Designing a minibinder against a FecR domain protein

The target is a FecR protein domain-containing protein from Nevskiaceae, and the sequence used here may be just one domain of it. The site includes beta strands whose backbones can hydrogen bond to a partner, with both hydrophobic and charged side chains nearby. The binder is a minibinder of 71 residues. Every structure and every change in binding described here is a computed prediction, and none has been measured in an assay.

Target sequence: MGIRKLIVAASLALPLLAAAAPQSAGMFKRVEGEVKVQRGEQQLPASVGMPLYAADTVLTGRDGAAGITFDDNTLMSLGPSAKFVIDRFQFNSTTHDGAFESTLRKGRLAVVSGKIAKHQQDAMKVRTPSSVLGVRGTEFIVEAE

Starting binder sequence: SLTRPWNPFFDEDIAPDRILVLSFEPGSPKARRRLLVSREALERYLNGEGEPEYEEYDGDEEPENVTIEYV

Backbone model:
Amino acid sequence: MGIRKLIVAASLALPLLAAAAPQSAGMFKRVEGEVKVQRGEQQLPASVGMPLYAADTVLTGRDGAAGITFDDNTLMSLGPSAKFVIDRFQFNSTTHDGAFESTLRKGRLAVVSGKIAKHQQDAMKVRTPSSVLGVRGTEFIVEAE
Amino acid sequence: SLTRPWNPFFDEDIAPDRILVLSFEPGSPKARRRLLVSREALERYLNGEGEPEYEEYDGDEEPENVTIEYV
């Protein structure tokens, strides 16, 4: 008697949206000329104060340069025509434990180490196409051609 | 070369008197250069202006500030 299909309401216990902000790795401190961020499928123009996250790629044009401050106080400067990937950034601001892995695919990078590198040997690494650099806690420049 | 000079420290007072520059060539398993470049020569070196003053790092010892693994 009577064919009535009950449509179960789609309101059945939708997961509560957790207001979890992704933890940033750092932010742009300076932006000169053309600087872009590739984030997933999006390509975003860079601006001072713009946050950066793990998996982001920073791209500088021929007239571009960028300064980045990371949450552990690492400073990085990208020269023109650079491609730089933040592979991993984890930092505990109380213990200074963490891991910071990045890749310079081309161009020039200046590094001033922060708390991650100074706290534990091998916690900070910079990769190039031909090398892996373990950062120990000072300043250097890497050129990847 | 560059359209504009690159200042890698953006006027930070933390710039060292001499800085280690590590240069790597794509597709090569070896570092091409390990240079200690004075602060005074750094901008010229990075911008390809004239002959840079530098000291080639002793190739048998790893620098204290960086370890290098070639891939």

In the starting model, the binder's second strand pairs with the target at Ile141, Glu143 and Glu145. Its fourth strand and flanking residues follow the target from Ser130 to Arg136. Binder Trp6 lies against a separate patch that includes target Ser77 and Arg108. Each round edits the best design so far, the incumbent, and is compared with it.

Round 1 makes I19V and N65K, and predicted binding is essentially unchanged. Valine in the second strand touches target Phe140 and Ile141, as isoleucine did. In the loop, Lys65 keeps the backbone hydrogen bond to target Arg136 but trades asparagine's bonds to Thr138 and Glu139 for packing against Thr138. The starting design remains the incumbent.

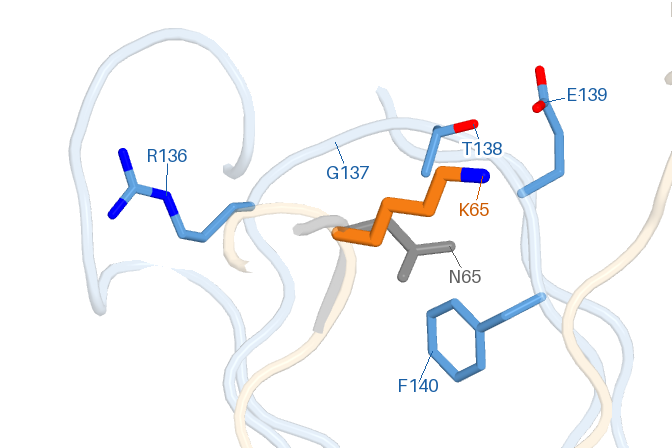
N65K beside target Arg136, Thr138 and Glu139, with the old side chain gray, the new one orange and target residues blue. Throughout, dashed lines are the polar contacts of just the one model drawn; the description keeps to bonds found in a majority of the models.

Round 2 combines V21L, L46W and V66W, and the variant is predicted to bind more weakly. In the incumbent, Val21 and the helix residue Leu46 both touch target Ile141, while Val66 rests on Leu133 and Phe140. All three edits add bulk at existing contacts, so crowding is plausible, but the variant has no reliable pose in which to check. The edits are dropped.

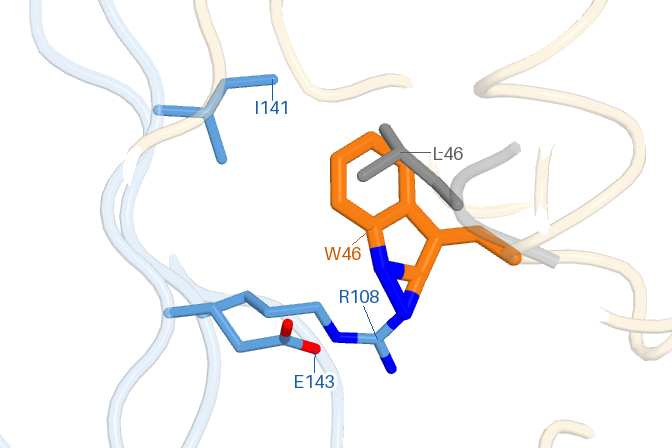
L46W with target Arg108, Ile141 and Glu143.

Round 3 introduces P8Y, S28L and T67L, and predicted affinity decreases sharply. Loop residue Pro8 had touched target Ser77 and Ile141, Thr67 had hydrogen bonded to Gly134, and Ser28 had no steady contact. Replacing proline loosens a loop's backbone, and leucine favors strands less than threonine does. Either might matter, but the model cannot place this variant with confidence, and the incumbent stays.

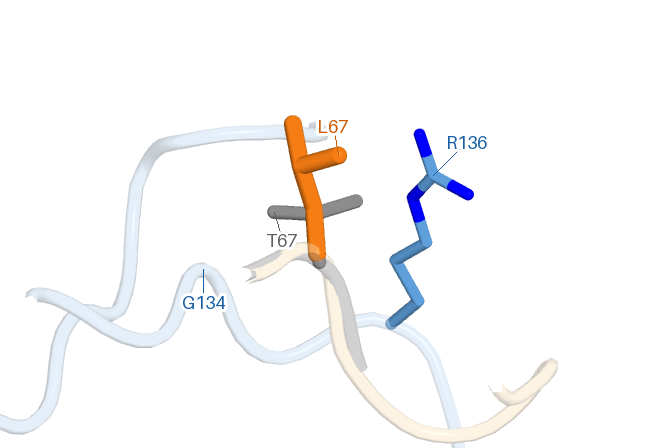
T67L with target Gly134 and Arg136.

With W6F and E69F in round 4, predicted binding is much weaker. Trp6, in the first strand, had hydrogen bonded to target Ser77 and covered residues 77 to 80 and 108 to 110. Phenylalanine is smaller and has no side-chain hydrogen bond donor. Glu69, in the fourth strand, had paired with target Val132 through its backbone. No dependable pose emerges to separate the two effects, and neither edit is kept.

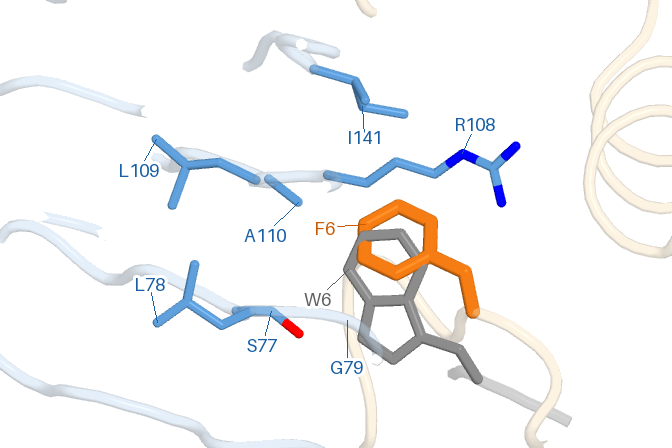
W6F with target Ser77, Leu78, Gly79 and Arg108 to Ala110.

Round 5 tries W6Y and V66I, and the design is predicted to bind more tightly. Tyr6 leaves the tryptophan's patch and rests against target Arg30, so that patch is evidently not essential. Ile66 stays on target Phe140 and touches Thr138 in place of Leu133, adding a carbon while keeping the branched shape that suits strands. Binder Arg34 gains a salt bridge to target Glu143, while binder Arg4 loses one to target Glu32. The gain cannot be assigned to either edit alone, and both enter the incumbent.

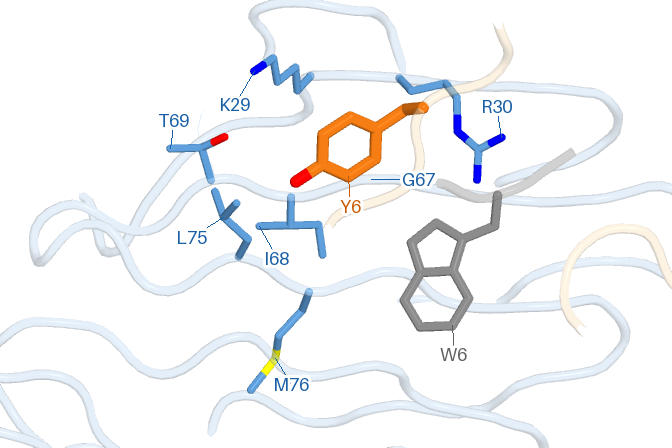
W6Y near target Arg30, Leu75 and Met76, with the old binder laid onto the new pose.

Round 6 brings F9L and F24P, which come out behind in the prediction. In its loop, Leu9 retains target Ala110 but loses Val112. Phe24 had packed against target Thr128, Ser131, Leu133 and Val142 and made backbone bonds with Glu143 and Glu145, whereas Pro24 touches only Ser131. Proline has no backbone NH to donate, so it probably disrupts the strand pairing. The incumbent is unchanged.

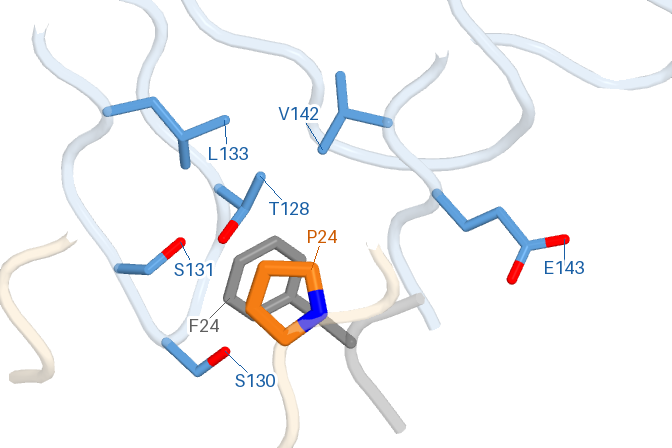
F24P with target Thr128, Ser131, Leu133, Val142 and Glu143.

Round 7 makes P5V, F24L and V71L, and predicted affinity increases. The binder shifts on the target. Leu24 only grazes target Ser130 and Ser131, giving up the phenylalanine's contacts. Val5 now packs against target Leu133, where Pro5 had no steady partner. Binder Leu2 takes over backbone pairing with Glu145, and Thr3 hydrogen bonds to Thr128. At the binder's C-terminus, Leu71 keeps its backbone bond to Ser130 and extends across Ser131 and Val132.

The first strand thus appears to take the second strand's place, perhaps because removing its proline makes it a better pairing partner. This would also explain why losing Phe24 is tolerated here. All three edits are carried forward, with the credit undivided.

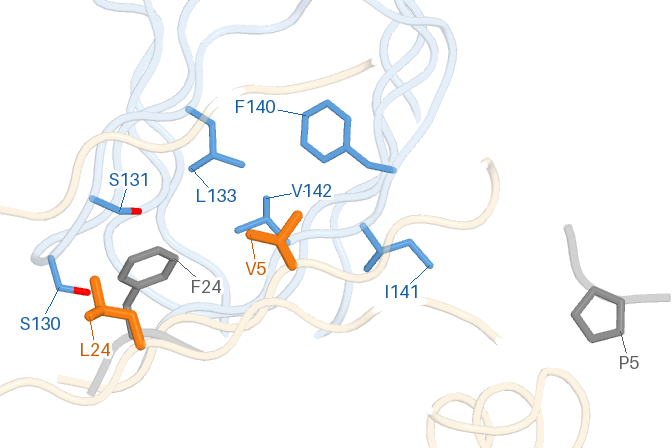
F24L and P5V with target Ser131, Leu133, Phe140 and Val142, the old binder laid onto the new pose.

In round 8, N7L and T67A come out ahead in the prediction. Asn7 had brushed target Glu139, and Leu7 brushes Phe140 as well. Ala67 keeps the backbone bond to Gly134, so that pairing does not need threonine. Binder Val5 also gains contact with Phe140, which may reflect a snugger hydrophobic fit, though these small changes explain little. The variant becomes the incumbent.

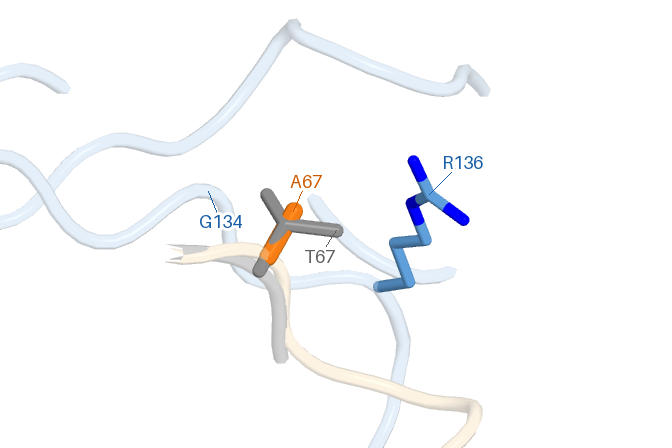
T67A with target Gly134 and Arg136.

Round 9 pairs V5S with Y70L, and the variant is predicted to bind far more weakly. Val5 had sat against target Leu133, Phe140 and Val142, a hydrophobic cluster poorly suited to small, polar serine. Tyr70 had only skimmed Ser130. Losing the valine is the likelier cause, although the edits come together and the resulting pose is uncertain. Both are discarded.

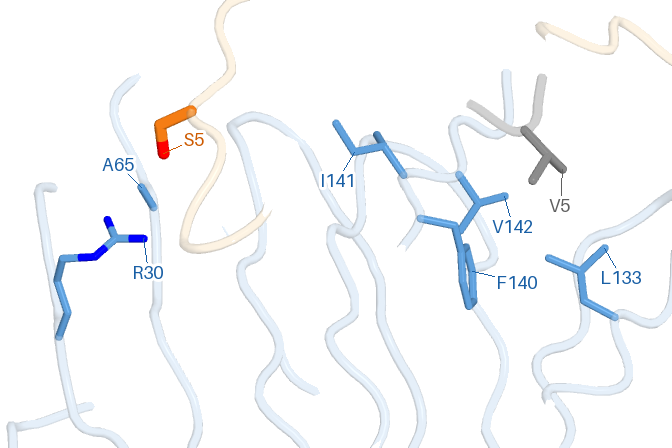
V5S with target Leu133, Phe140 and Val142, the variant laid onto the earlier design's pose.

Round 10 tests Y6W and E69Q, and predicted binding is weaker. In the shifted pose, Tyr6 pairs with target Ile141, packs against it and Glu143, and hydrogen bonds to Glu143. Tryptophan keeps the Ile141 contacts but loses those to Glu143, while Gln69 preserves the backbone bond to Val132. Tyrosine's hydroxyl seems the better match for the glutamate, although binder Ile68 also loses contact with Leu133. The incumbent stands.

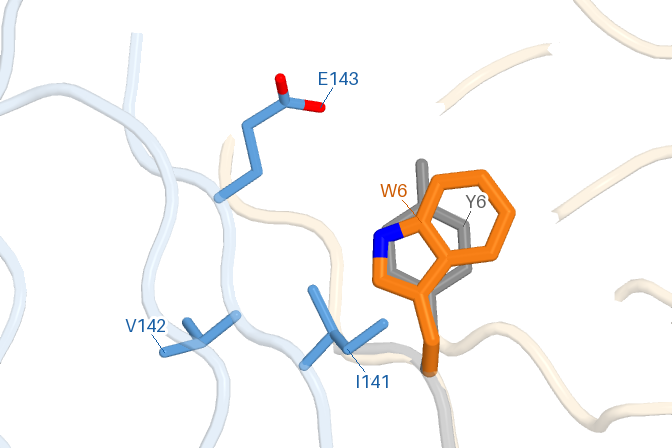
Y6W with target Ile141, Val142 and Glu143.

Round 11 applies Y45A and L71Q, and predicted affinity decreases greatly. From the helix, Tyr45 had packed against target Glu143 and hydrogen bonded to it, and alanine reaches nothing steadily. Gln71 touches the same residues as leucine, though with a polar side chain. Binder Val5 also loses Phe140, and Leu46 loses Ile141. A new salt bridge from binder Arg4 to Glu145 apparently does not compensate, and the edits are rejected.

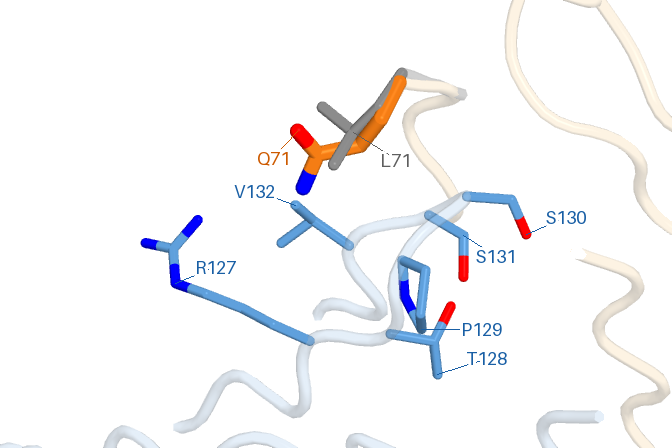
L71Q with target Ser130, Ser131 and Val132.

Round 12 makes L2I, Y70F and L71P, which together are predicted to be harmful. Ile2 retains the backbone bond to target Glu145 but loses leucine's packing there, and Phe70 grazes Ser130 as tyrosine did. Pro71 loses both the backbone bond to Ser130 and the contact with Val132, as might be expected of a short ring lacking an NH. None is retained.

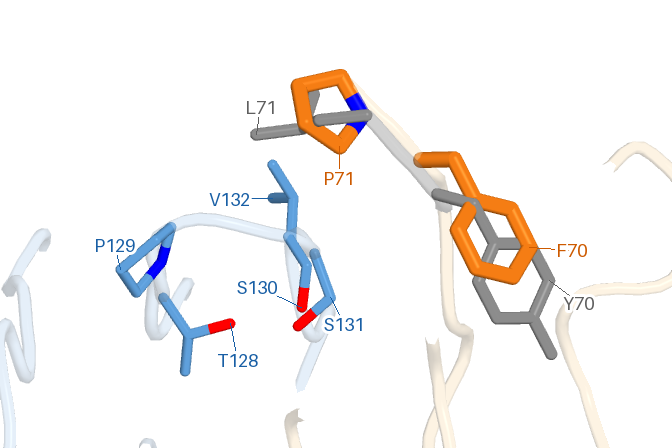
L71P and Y70F with target Ser130, Ser131 and Val132.

With R4Q and L71H in round 13, the design falls far behind in the prediction. Gln4 keeps arginine's backbone pairing with target Glu143, and His71 holds Ser130 and Ser131 but misses Val132. That visible loss is modest for so large a drop. Removing a positive charge near Glu143 and Glu145 may contribute, as may the polar ring at position 71. The incumbent is kept.

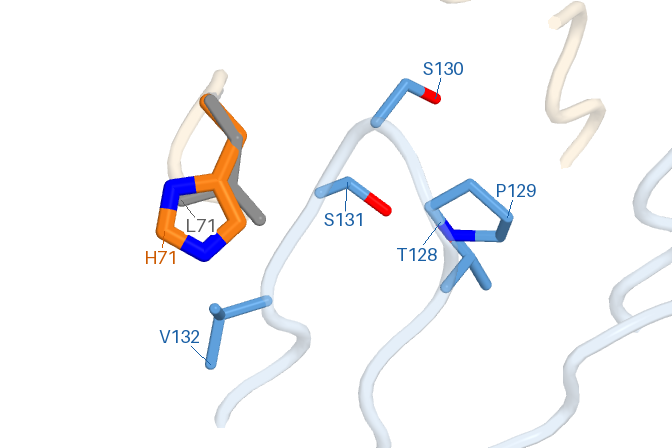
L71H with target Ser130, Ser131 and Val132.

Round 14 introduces S1T and E64F, and predicted binding is much weaker. Both positions lie in loops at the fringe of the interface. Thr1 settles on target Pro129, which serine only brushed, and Phe64 has the same faint contact with Arg136 as glutamate. Binder Leu46 loses Ile141, and a negative charge near the arginine is gone, but the contacts do not account for the size of the drop. Neither edit survives.

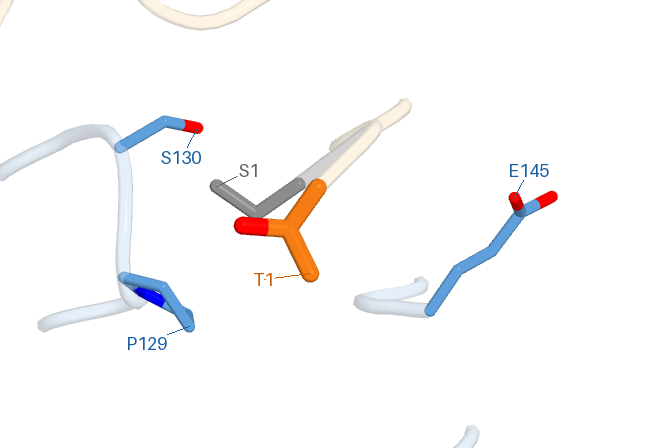
S1T with target Pro129, Ser130 and Glu145.

Round 15 combines T3S, I66L and L71Q, and the set is predicted to be very harmful. Ser3 keeps the hydrogen bonds to target Thr128 and Ser130 but, lacking threonine's methyl group, no longer packs against Thr128. Leu66 stays on Phe140 and exchanges Leu133 for Val135 and Thr138. Gln71 again matches leucine's contacts, while binder Leu46 loses Ile141. Both variants containing glutamine at 71 fare poorly in the prediction, but neither isolates it. The incumbent holds.

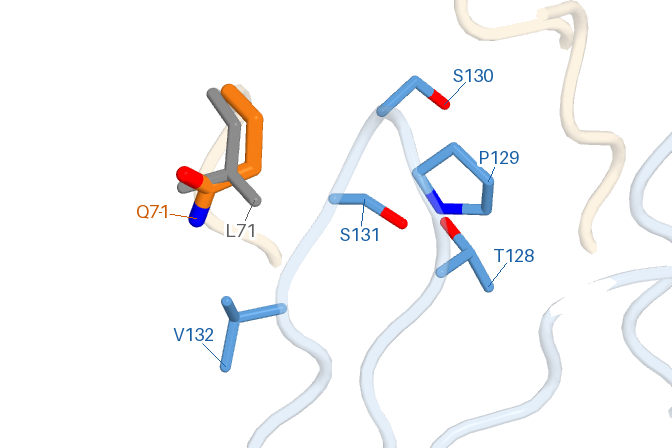
L71Q with target residues Thr128 to Val132.

Round 16 makes Y70F and L71V, and the variant is predicted to bind more weakly. Phe70 now packs against target Ser131. Val71 keeps its backbone bond and packing at Ser130 but falls short of Ser131 and Val132. Since the pairing survives, leucine's longer reach probably matters, although Y70F may share the responsibility. These edits are set aside.

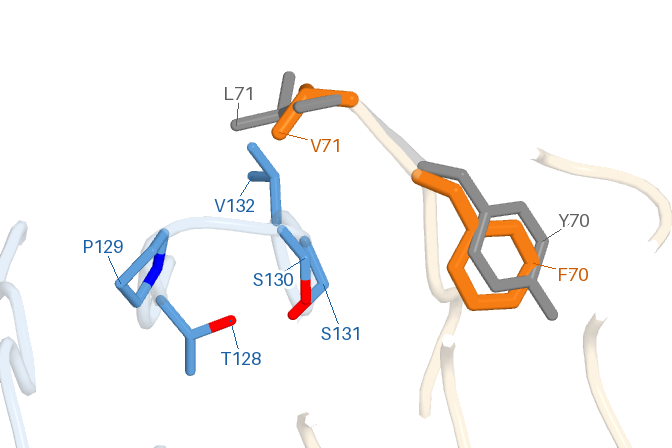
L71V and Y70F with target Ser130, Ser131 and Val132.

Round 17 applies Y6V, P8L and Y45F, and predicted affinity decreases sharply. Val6 retains only the backbone pairing with target Ile141. Phe45, lacking a hydroxyl, leaves Glu143 for Arg108 and Ile141, and binder Leu46 loses Ile141. Leu8 gains a backbone bond to Glu139 that proline did not make. That gain seems outweighed by the loss of both tyrosines' bonds to Glu143, and the variant is dropped.

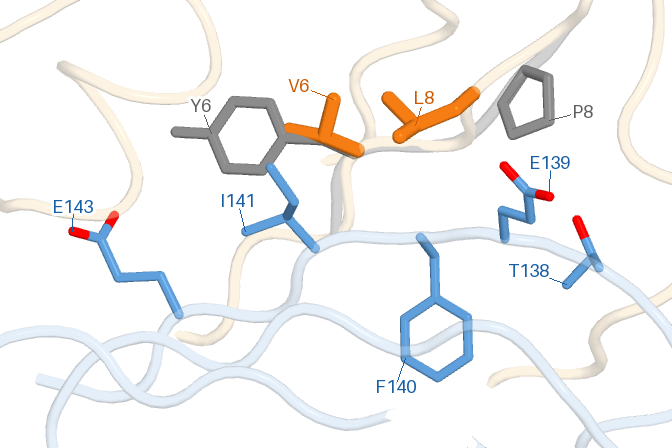
Y6V and P8L with target Glu139, Ile141 and Glu143.

The best design overall is the incumbent from round 8, carrying P5V, W6Y, N7L, F24L, V66I, T67A and V71L. It is predicted to bind far more tightly than the starting design, with a confidently modelled interface.

Final binder sequence: SLTRVYLPFFDEDIAPDRILVLSLEPGSPKARRRLLVSREALERYLNGEGEPEYEEYDGDEEPENIAIEYL

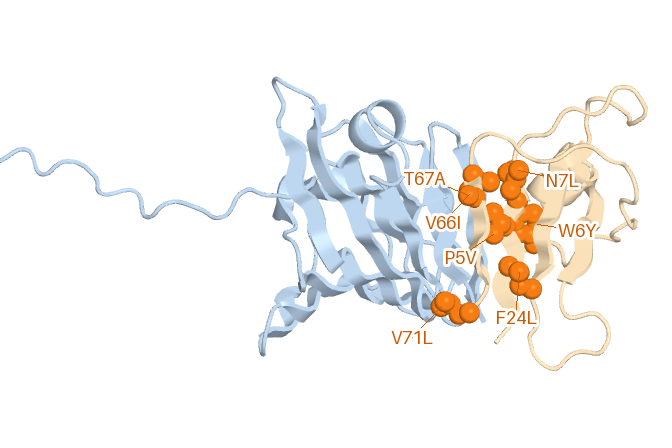
The final complex, with the target pale blue, the binder pale orange and side chains that differ from the start as orange spheres.

On this target, the predictions favor a binder that pairs along two stretches of backbone. Binder positions 2, 4 and 6 bond to target Glu145, Glu143 and Ile141, while positions 65, 67, 69 and 71 bond to Arg136, Gly134, Val132 and Ser130. Between them, the target's Leu133, Phe140 and Val142 suit medium-sized aliphatic side chains, supplied by Val5, Ile66 and Ile68. Glu143 is best met by tyrosines at 6 and 45, which offer both a ring and a hydroxyl. Leucine at 46 covers Ile141, threonine at 3 both bonds to and packs against Thr128, and leucine at 71 reaches Val132. Alanine suffices at 67.

The predictions disfavor proline where the backbone must pair, a small polar residue at 5, loss of either tyrosine, and shorter or polar replacements at 71. They also counsel caution with tryptophan at 46 and 66, and with removing the charges at 4 and 64. Because every round changes several residues together, each of these preferences remains an inference.